The target is an Hpt domain-containing protein from Aeromonas, and the sequence here may cover just one of its domains. The binding site lies mostly on helices, where a stretch of hydrophobic side chains runs between charged ones. The binder is a nanobody of 118 residues.

Target sequence: GISWLTLFGDEEVARSMAREYLEANRQDGEDMMLALARQDTQALVETAHRIKGAARMVGQQALATEAAQLEAAARLKQLDRLDELGQTVQALMDAIRGEMELWLDE

Starting nanobody: QVQLQESGGGLVQAGGSLRLSCAGSGRLSDFLMVAWFRQAPGKEREFVSSILSGRPFIVYRDSVKGRFTIARDNAANAVYLQMNSLKPEDTAVYYCAAIDDEEEKAYWGQGTQVTVSS

Predicted structure:
């Protein structure tokens, strides 16, 4: 698929989108970890939905897919799946955050 | 599919303000995002600002950051661009677009002219 950062134009726009994404990534990651610890499935639905949207905006297909699975599992209250799905989402968010931070420092 | 209509353009002196509106024939929140672009004569169309559906995840082109504000009103099914401290270099036709990432398509309005005189 087309990278939405590339579609919107130049590197200035892409860097601005990356900065906004990093703030959302940090906040959403904290919210997800709290919701998982509390087994708060409604908070998890809302947070996974936000993570999915942000991932789609920056073209991170794998994260968007895993966030959609977490959202669905939380909506269905499939409690036995939430920890594993959450760990996968967290790992992807951490990796993307690290890559973007390095890119922004170049 | 959606049809978009921009409004609110016009002639304004430098330092002035305008508010653009983007209204859709279908629900704008069904799209990944709504974005504003602009095109000055003889130049390529350039991104101005975007707002993600479902949350206020907002991006601005650096040259308009702090002067322009994008907002969504889901009840009115509209997206707005408040443009303050306008400069002659902001003169352009402004377009809104609804972005469908699954079909990799953008649906564009017809544009509204913004002219900033010095």
């Amino acid at each position: 698929g087309i990278s939405w950062l590339t579609l919107f134009g130049d590197e200035e726009v892409a860097r601005s989108m990356a900065r906004e994404y990093l703030e959302a990534n940090r906040q959403d990651g904290e919210d997800m970890m709290l919701a998982l610890a509390r087994q708060d499935t409604q908070a998890l639905v809302e947070t996974a939905h936000r993570i999915k949207g942000a991932a789609r905006m920056v073209g991170q297909q794998a994260l968007a897919t895993e966030a959609a699975q977490l959202e669905a599992a939380a909506r269905l209250k499939q409690l036995d799946r939430l920890d594993e799905l959450g760990q996968t989402v967290q790992a992807l968010m951490d990796a993307i955050r690290g890559e973007m931070e390095l890119w922004l420092d170049e | 599919q959606v049809q978009l209509q921009e409004s609110g353009g016009g002639l304004v002196q430098a330092g002035g303000s305008l508010r653009l509106s983007c209204a859709g024939s279908g629900r704008l929140s069904d799209f990944l995002m709504v974005a504003w672009f602009r095109q000055a004569p003889g130049k390529e169309r350039e991104f101005v600002s975007s707002i993600l559906s479902g949350r206020p995840f907002i991006v601005y082109r650096d040259s308009v950051k702090g002067r322009f504000t994008i907002a969504r009103d889901n009840a009115a099914n509209a997206v707005y661009l408040q443009m303050n401290s306008l400069k002659p270099e902001d003169t352009a036709v402004y377009y809104c677009a609804a972005i469908d990432d699954e079909e990799e398509k953008a649906y564009w309005g017809q544009g509204t002219q913004v002219t900033v005189s010095s």

Every structure and every change in binding described here comes from computation, not from experiment. Residues are numbered sequentially along each chain rather than by an antibody scheme, and all swaps are in the nanobody.

At the start, the nanobody's CDR1 and CDR3 meet the target's Trp4 and Arg56, while its framework covers Phe8 and Val13 and pairs with Asp10 and Glu12. CDR2 stretches across the target from Met17 to Arg50 and Met57. Each variant is made from, and compared with, the working design, meaning the best one so far.

Q: What happens with Gly54→Asp and Arg55→Leu, neighbours in CDR2?

A: The pair comes out ahead in the prediction and becomes the working design. Gly54 had no lasting contact, whereas Asp54 hydrogen-bonds to the target's His49. Arg55 formed a salt bridge with the target's Asp28 but also lay against the similarly charged Arg50. Leucine gives up both charge interactions and packs on the target's Arg50 and Gly53. The new hydrogen bond and the relief of repulsion could each help, and this variant cannot separate them.

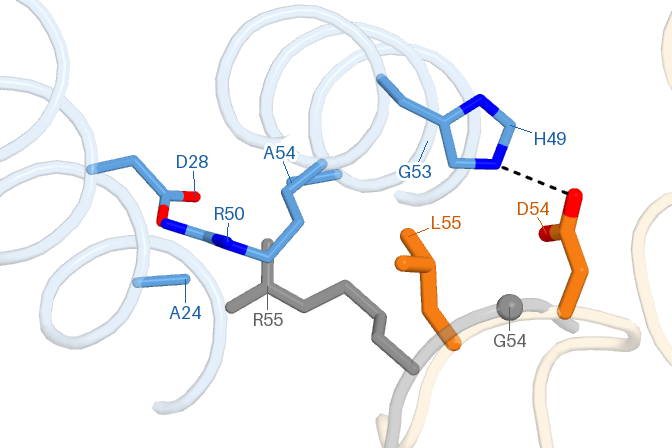
Gly54→Asp and Arg55→Leu near the target's Asp28, His49, Arg50 and Gly53, with old side chains gray, new ones orange and target residues blue. Only one of the repeated predictions is pictured each time, with dashes for its possible hydrogen bonds; the text goes by what most predictions agree on, which may be fewer bonds.

Q: What does Ile58→Leu do in CDR2?

A: Predicted binding is essentially unchanged, and the swap is not kept. Both isomers only graze the target's Glu20, so moving a methyl branch probably alters little that the target meets.

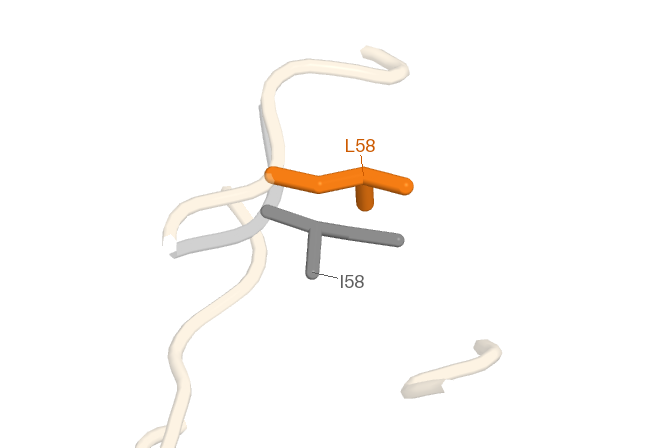
Ile58→Leu, with no target residue near enough to draw.

Q: How do Leu32→Phe in CDR1, Leu55→Arg in CDR2 and Asp101→Glu in CDR3 fare together?

A: They are predicted to weaken binding and are dropped. Phe32 stays on the target's Arg56 but trades Trp4 for Met57. Arg55 regains its salt bridge to the target's Asp28 and hydrogen-bonds to the backbone of Arg50, again bringing two positive charges together. Glu101 preserves the salt bridge to the target's Arg56. Ring bulk or repulsion may be responsible, but no swap can be singled out.

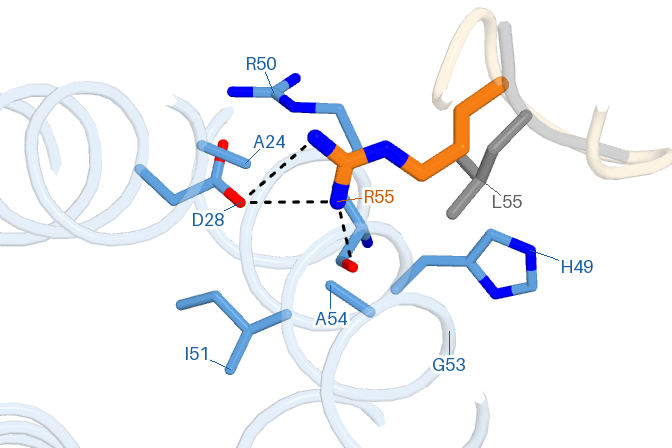
Leu55→Arg beside the target's Asp28, His49, Arg50 and Gly53.

Q: What is the effect of Asp54→Leu in CDR2?

A: The predicted effect is negative, so Asp54 stays. Leucine cannot form aspartate's hydrogen bond to the target's His49 and hardly reaches that residue, and the nanobody's Phe57 also loses contact with the target's Ala54. Since this swap stands alone, it suggests that a polar partner for the histidine is worth more here than a hydrophobic group of similar size.

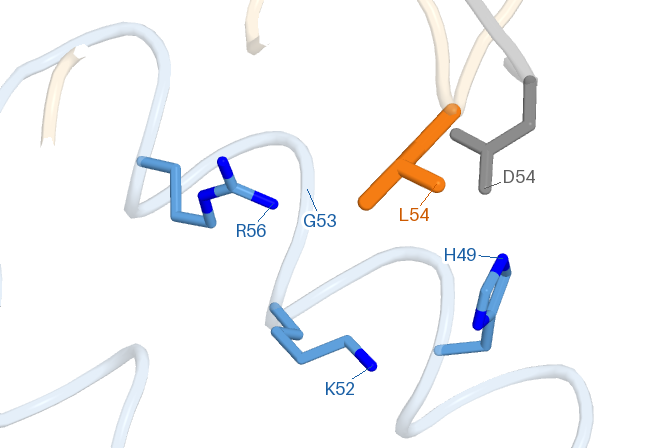
Asp54→Leu with the target's His49, Lys52, Gly53 and Arg56.

Q: And Phe57→Ile, further along CDR2?

A: This swap is expected to enhance affinity, and it joins the working design. The ring lay on the target's Ala24, Ala54 and Met57, and isoleucine keeps the latter two. Elsewhere, the nanobody's Asp101 gains packing on the target's Trp4. The smaller footprint does not itself explain the gain, though a compact hydrophobic side chain may sit more comfortably against these helices than a broad ring.

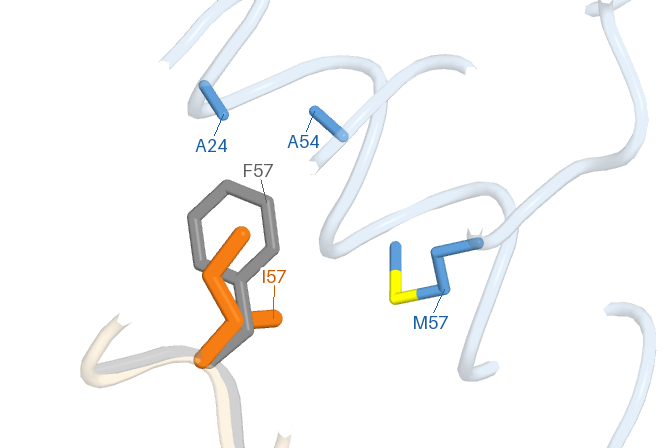
Phe57→Ile against the target's Ala24, Ala54 and Met57.

Q: What comes of Asp100→Trp in CDR3?

A: It comes out behind in the prediction and is discarded. Neither residue holds a contact with the target, but the neighbouring Asp101 no longer packs on the target's Trp4. The large ring may disturb the loop while adding nothing to the interface.

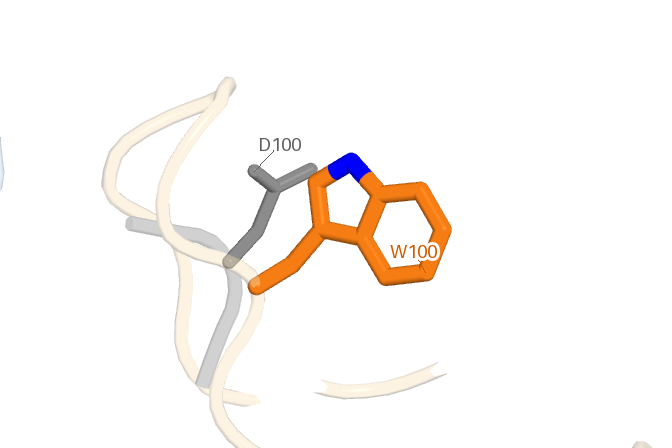
Asp100→Trp, with no target residue within drawing range.

Q: What about Val34→Thr in CDR1 together with Ile58→Leu?

A: The prediction hardly moves, and neither swap is kept. Position 34 has no persistent target contact as valine or as the similarly shaped threonine, and position 58 still just brushes the target's Glu20. Nanobody Asp54 gains packing on the target's His49 while Phe47 loses it on Met17, with no evident net effect.

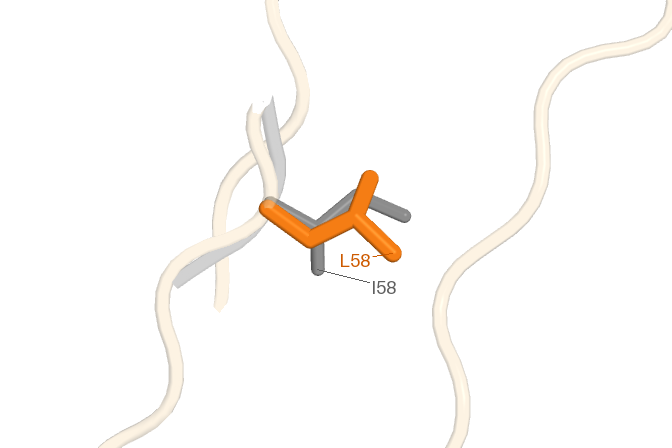
Ile58→Leu, shown without target residues because none is close enough.

Q: How does Ile58→Leu behave alone, now that the nanobody carries Ile57?

A: The predicted effect is neutral, so the working design stands. The glancing contact with the target's Glu20 is the same, and new packing between nanobody Met33 and target Met57 brings no clear benefit.

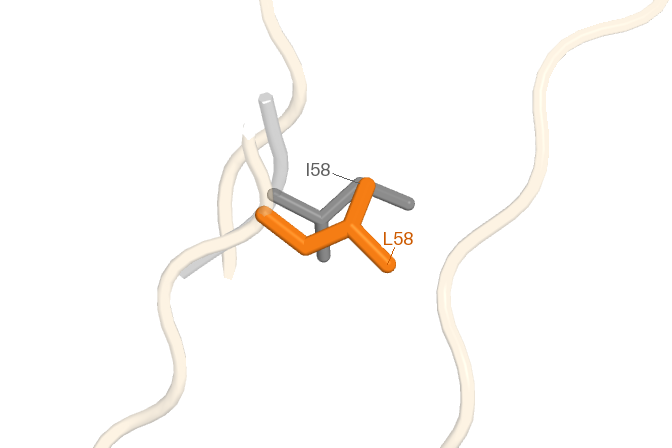
Ile58→Leu, too far from the target for any of its residues to be drawn.

Q: What follows from Leu32→Tyr in CDR1?

A: Tyrosine is expected to reduce affinity and is not adopted. Leucine rested on the target's Arg56, while tyrosine also reaches Trp4 and Met57 and hydrogen-bonds to the backbone of Gly53 and Met57. The framework gains polar contacts too, but nanobody Leu52 loses its packing on the target's Met57. The ring may be crowding out that neighbour, which would fit the earlier Phe32 variant. A longer list of contacts need not mean a better fit.

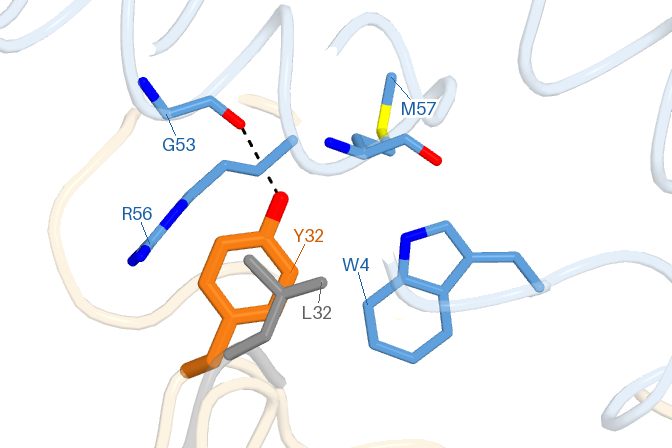
Leu32→Tyr among the target's Trp4, Gly53, Arg56 and Met57.

Q: How does Phe31→Tyr, next door in CDR1, compare?

A: It comes out level in the prediction and is left aside. Neither ring engages the target consistently, so the added hydroxyl apparently finds no partner there.

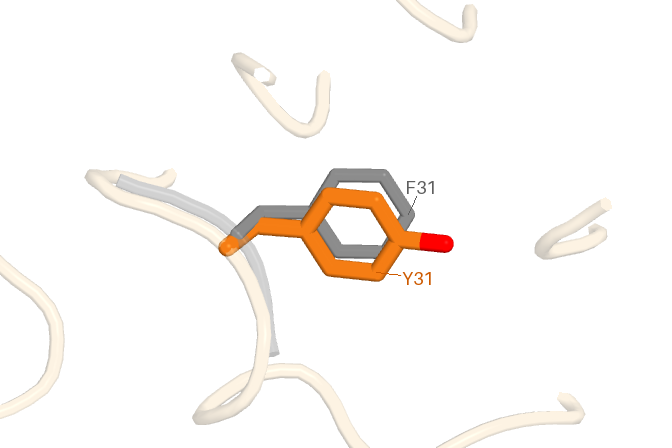
Phe31→Tyr, with no target residue close enough to appear.

Q: What does Asp101→Tyr do in CDR3?

A: Little change in affinity is expected, and Asp101 remains. Aspartate packed on the target's Trp4 and formed a salt bridge with Arg56, whereas tyrosine simply lies against Arg56. Nanobody Met33 and Val59 also pick up the target's Met57 and Glu20, respectively. The salt bridge therefore seems replaceable, perhaps because an aromatic ring is also a reasonable partner for arginine.

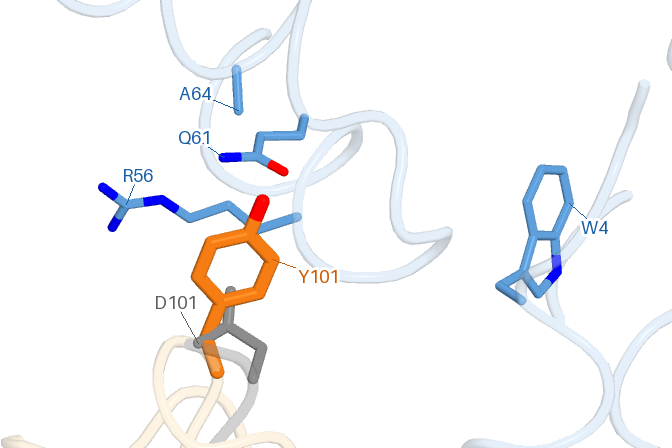
Asp101→Tyr near the target's Trp4 and Arg56.

Q: What is the result of pairing Ile58→Tyr with Asp101→Glu?

A: The pair is predicted to weaken binding and is dropped. Tyr58 scarcely meets the target's Glu20, like the isoleucine before it, and Glu101 retains both the Trp4 packing and the Arg56 salt bridge on the target. The target's Met17 exchanges nanobody Phe47 for Met33 as a partner. These contacts leave the decline unexplained.

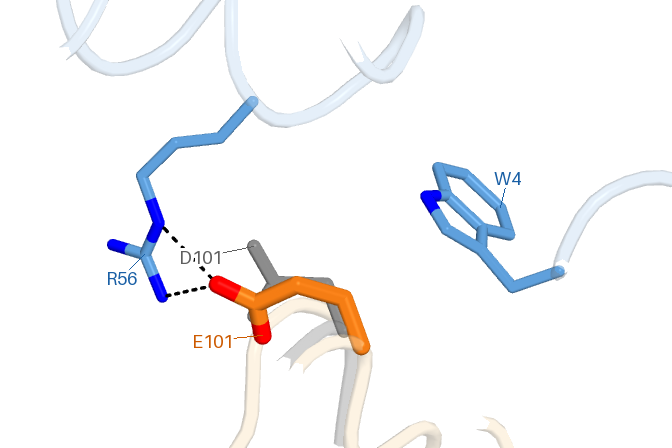
Asp101→Glu beside the target's Trp4 and Arg56.

Q: What happens with Ile57→Thr in CDR2?

A: Threonine falls behind in the prediction, so isoleucine is retained. Contact with the target's Met57 survives but that with Ala54 is lost, and extra packing by nanobody Asp54 and Ile99 does not compensate. Threonine is branched like isoleucine, yet smaller and polar. Taken with the phenylalanine result, this suggests the patch prefers a medium-sized, fully hydrophobic side chain.

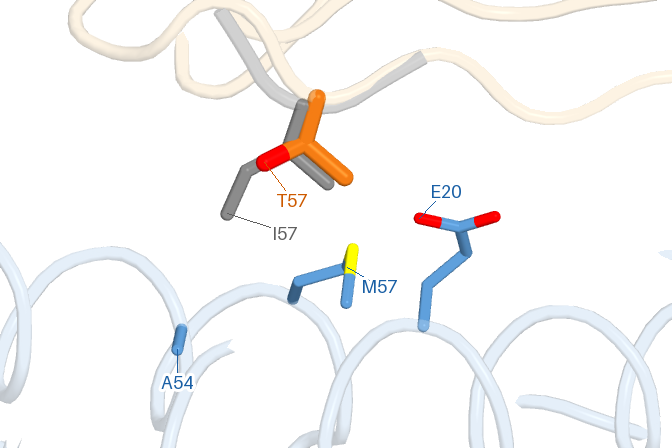
Ile57→Thr facing the target's Glu20, Ala54 and Met57.

Q: How do Leu52→Phe in CDR2 and Ile99→Tyr in CDR3 fare?

A: The predicted effect is strongly negative, and both are discarded. Each ring extends its reach on the target, Phe52 adding Met17 to Met57 and Tyr99 adding Leu7 to Trp4. However, framework Phe47 comes away from the target's Phe8 and Met17, and Asp101 from Trp4. Despite new contacts at nanobody positions 54 and 55, the added bulk seems to unseat the hydrophobic centre of the interface. Either ring, or both, could be the cause.

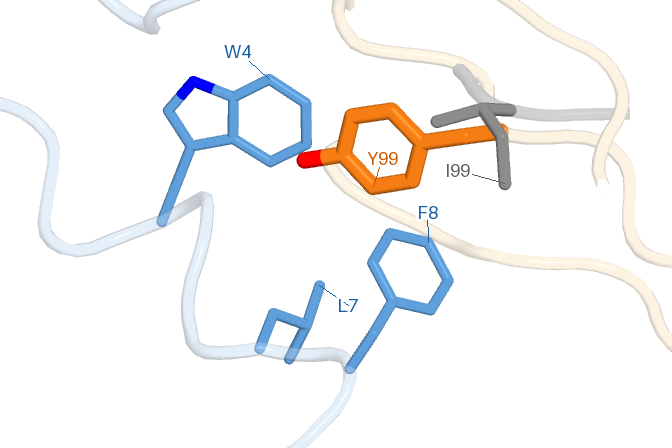
Ile99→Tyr with the target's Trp4, Leu7 and Phe8.

Q: What about combining Leu32→Phe, Asp54→Leu and Asp101→Asn?

A: This variant comes out far behind in the prediction and is not kept. It cannot be placed reliably on the target, so its contacts are unknown. The replaced residues had packed on the target's Arg56, hydrogen-bonded to His49, and paired with Arg56 beside Trp4, respectively. Leu54 was already unfavorable alone, and altering both partners of Arg56 may compound that.

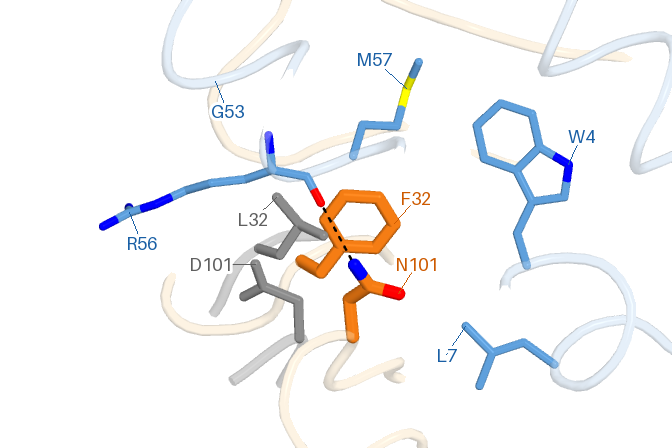
Asp101→Asn and Leu32→Phe near the target's Trp4, Arg56 and Met57.

Q: What do Leu55→Gln and Asp101→Glu do together?

A: They leave predicted binding about where it was, and the working design is unchanged. Gln55 gives up leucine's contact with the target's Gly53, stays against Arg50, and hydrogen-bonds to Asp28 and the Arg50 backbone. Glu101 keeps the salt bridge to the target's Arg56 but leaves Trp4. Both swaps may be tolerated, or their effects may cancel.

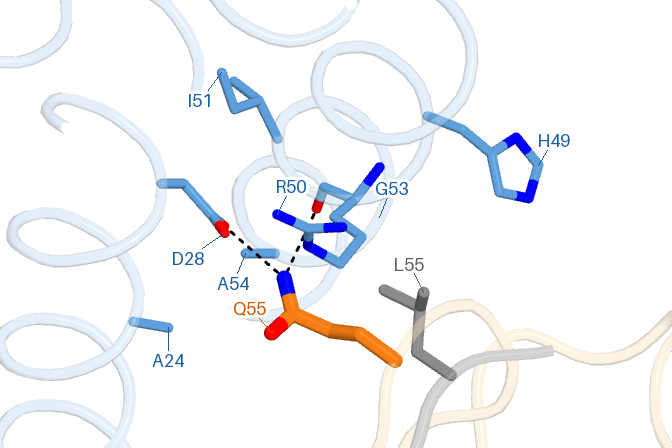
Leu55→Gln near the target's Asp28, Arg50 and Gly53.

Q: What is the outcome of Leu55→Glu and Ile58→Leu in CDR2 with Glu103→Lys in CDR3?

A: The combination is predicted to strengthen binding, and all three enter the working design. Glu55 loses the target's Gly53 and still lies on Arg50, whose positive charge may suit it, although the negative Asp28 is close by. Nanobody Asp54 now packs on the target's His49 and Gly53, and Met33 on Met57. Leu58 remains peripheral, and position 103 has no regular target contact before or after. Since Leu58 was neutral alone, the gain more likely involves Glu55 or Lys103, but the contacts do not settle which.

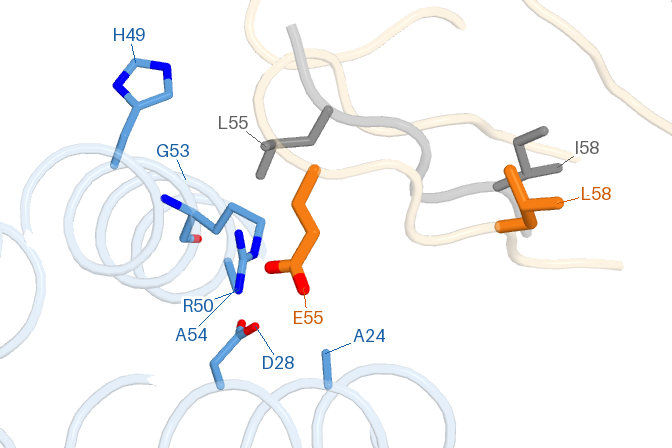
Leu55→Glu and Ile58→Leu, with the target's Asp28, His49, Arg50 and Gly53.

Q: What comes of Glu55→Ile and Leu58→His in CDR2 with Glu102→Tyr in CDR3?

A: Together they are expected to reduce affinity, and none is kept. Ile55 removes the like-charge pairing with the target's Asp28 and packs on Arg50, Gly53 and Ala54. Tyr102 rests on the target's Arg56, which glutamate only skimmed, and position 58 still barely reaches Glu20. Meanwhile, nanobody Asp54 loses its hydrogen bond to the target's His49 and its contact with Gly53, and Met33 leaves Met57. Losing that bond is a plausible cause, in line with Asp54→Leu, though it cannot be traced to one swap.

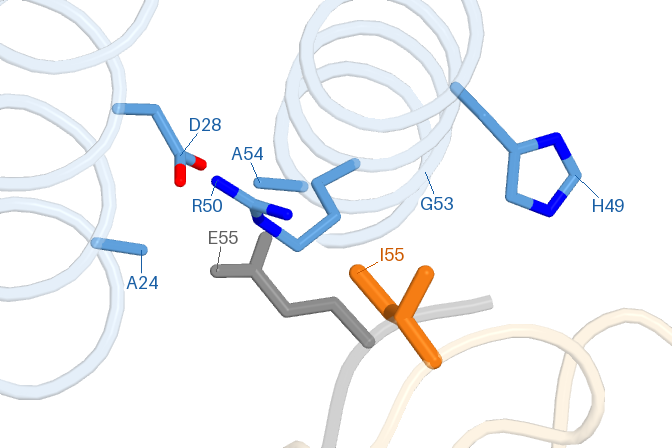
Glu55→Ile beside the target's Asp28, His49, Arg50, Gly53 and Ala54.

The best design overall carries Gly54→Asp, Arg55→Glu, Phe57→Ile, Ile58→Leu and Glu103→Lys. It comes out far ahead of the starting nanobody in the prediction, with a confidently modelled interface.

Final nanobody: QVQLQESGGGLVQAGGSLRLSCAGSGRLSDFLMVAWFRQAPGKEREFVSSILSDEPILVYRDSVKGRFTIARDNAANAVYLQMNSLKPEDTAVYYCAAIDDEKEKAYWGQGTQVTVSS

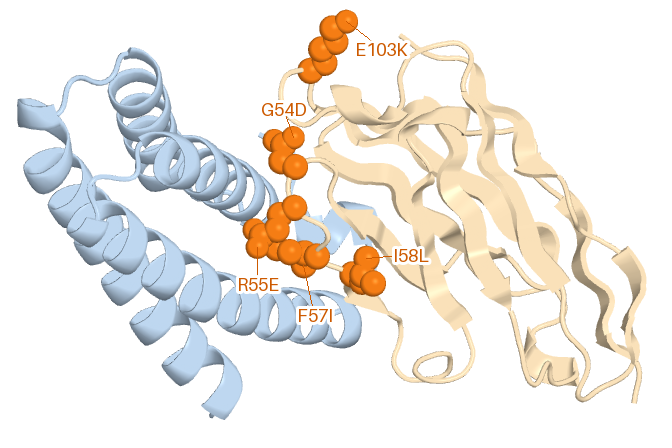
The whole final complex, with the target pale blue, the nanobody pale orange and side chains that differ from the start as orange spheres.

For this target, the predictions favor a snug hydrophobic centre with polar partners around it. The nanobody's Met33, Phe37 and Phe47 cover the target's Phe8, Leu32 and Ile99 meet Trp4, and Leu52, Ile57 and Val59 span the surface from Met17 to Met57. Medium-sized aliphatic side chains appear best at nanobody positions 32 and 57, and probably at 52 and 99.

At the rim, the predictions favor aspartate at nanobody position 54, which in the final model hydrogen-bonds to the target's His49 and forms a salt bridge with Arg56. Position 101 accepts aspartate or tyrosine against that arginine. Glutamate at 55 belongs to the best combination but was never tested alone. Framework Arg61 and Lys65 pair with the target's Asp10, Glu12 and Glu20, and were never varied.

The changes to avoid, judging by the predictions, are aromatic rings at nanobody position 32 or at 52 and 99 together, tryptophan at 100, a small polar residue at 57, and anything that breaks the hydrogen bond to the target's His49. Conservative swaps at nanobody positions 31, 34 and 58, which have little or no contact with the target, are expected to offer little.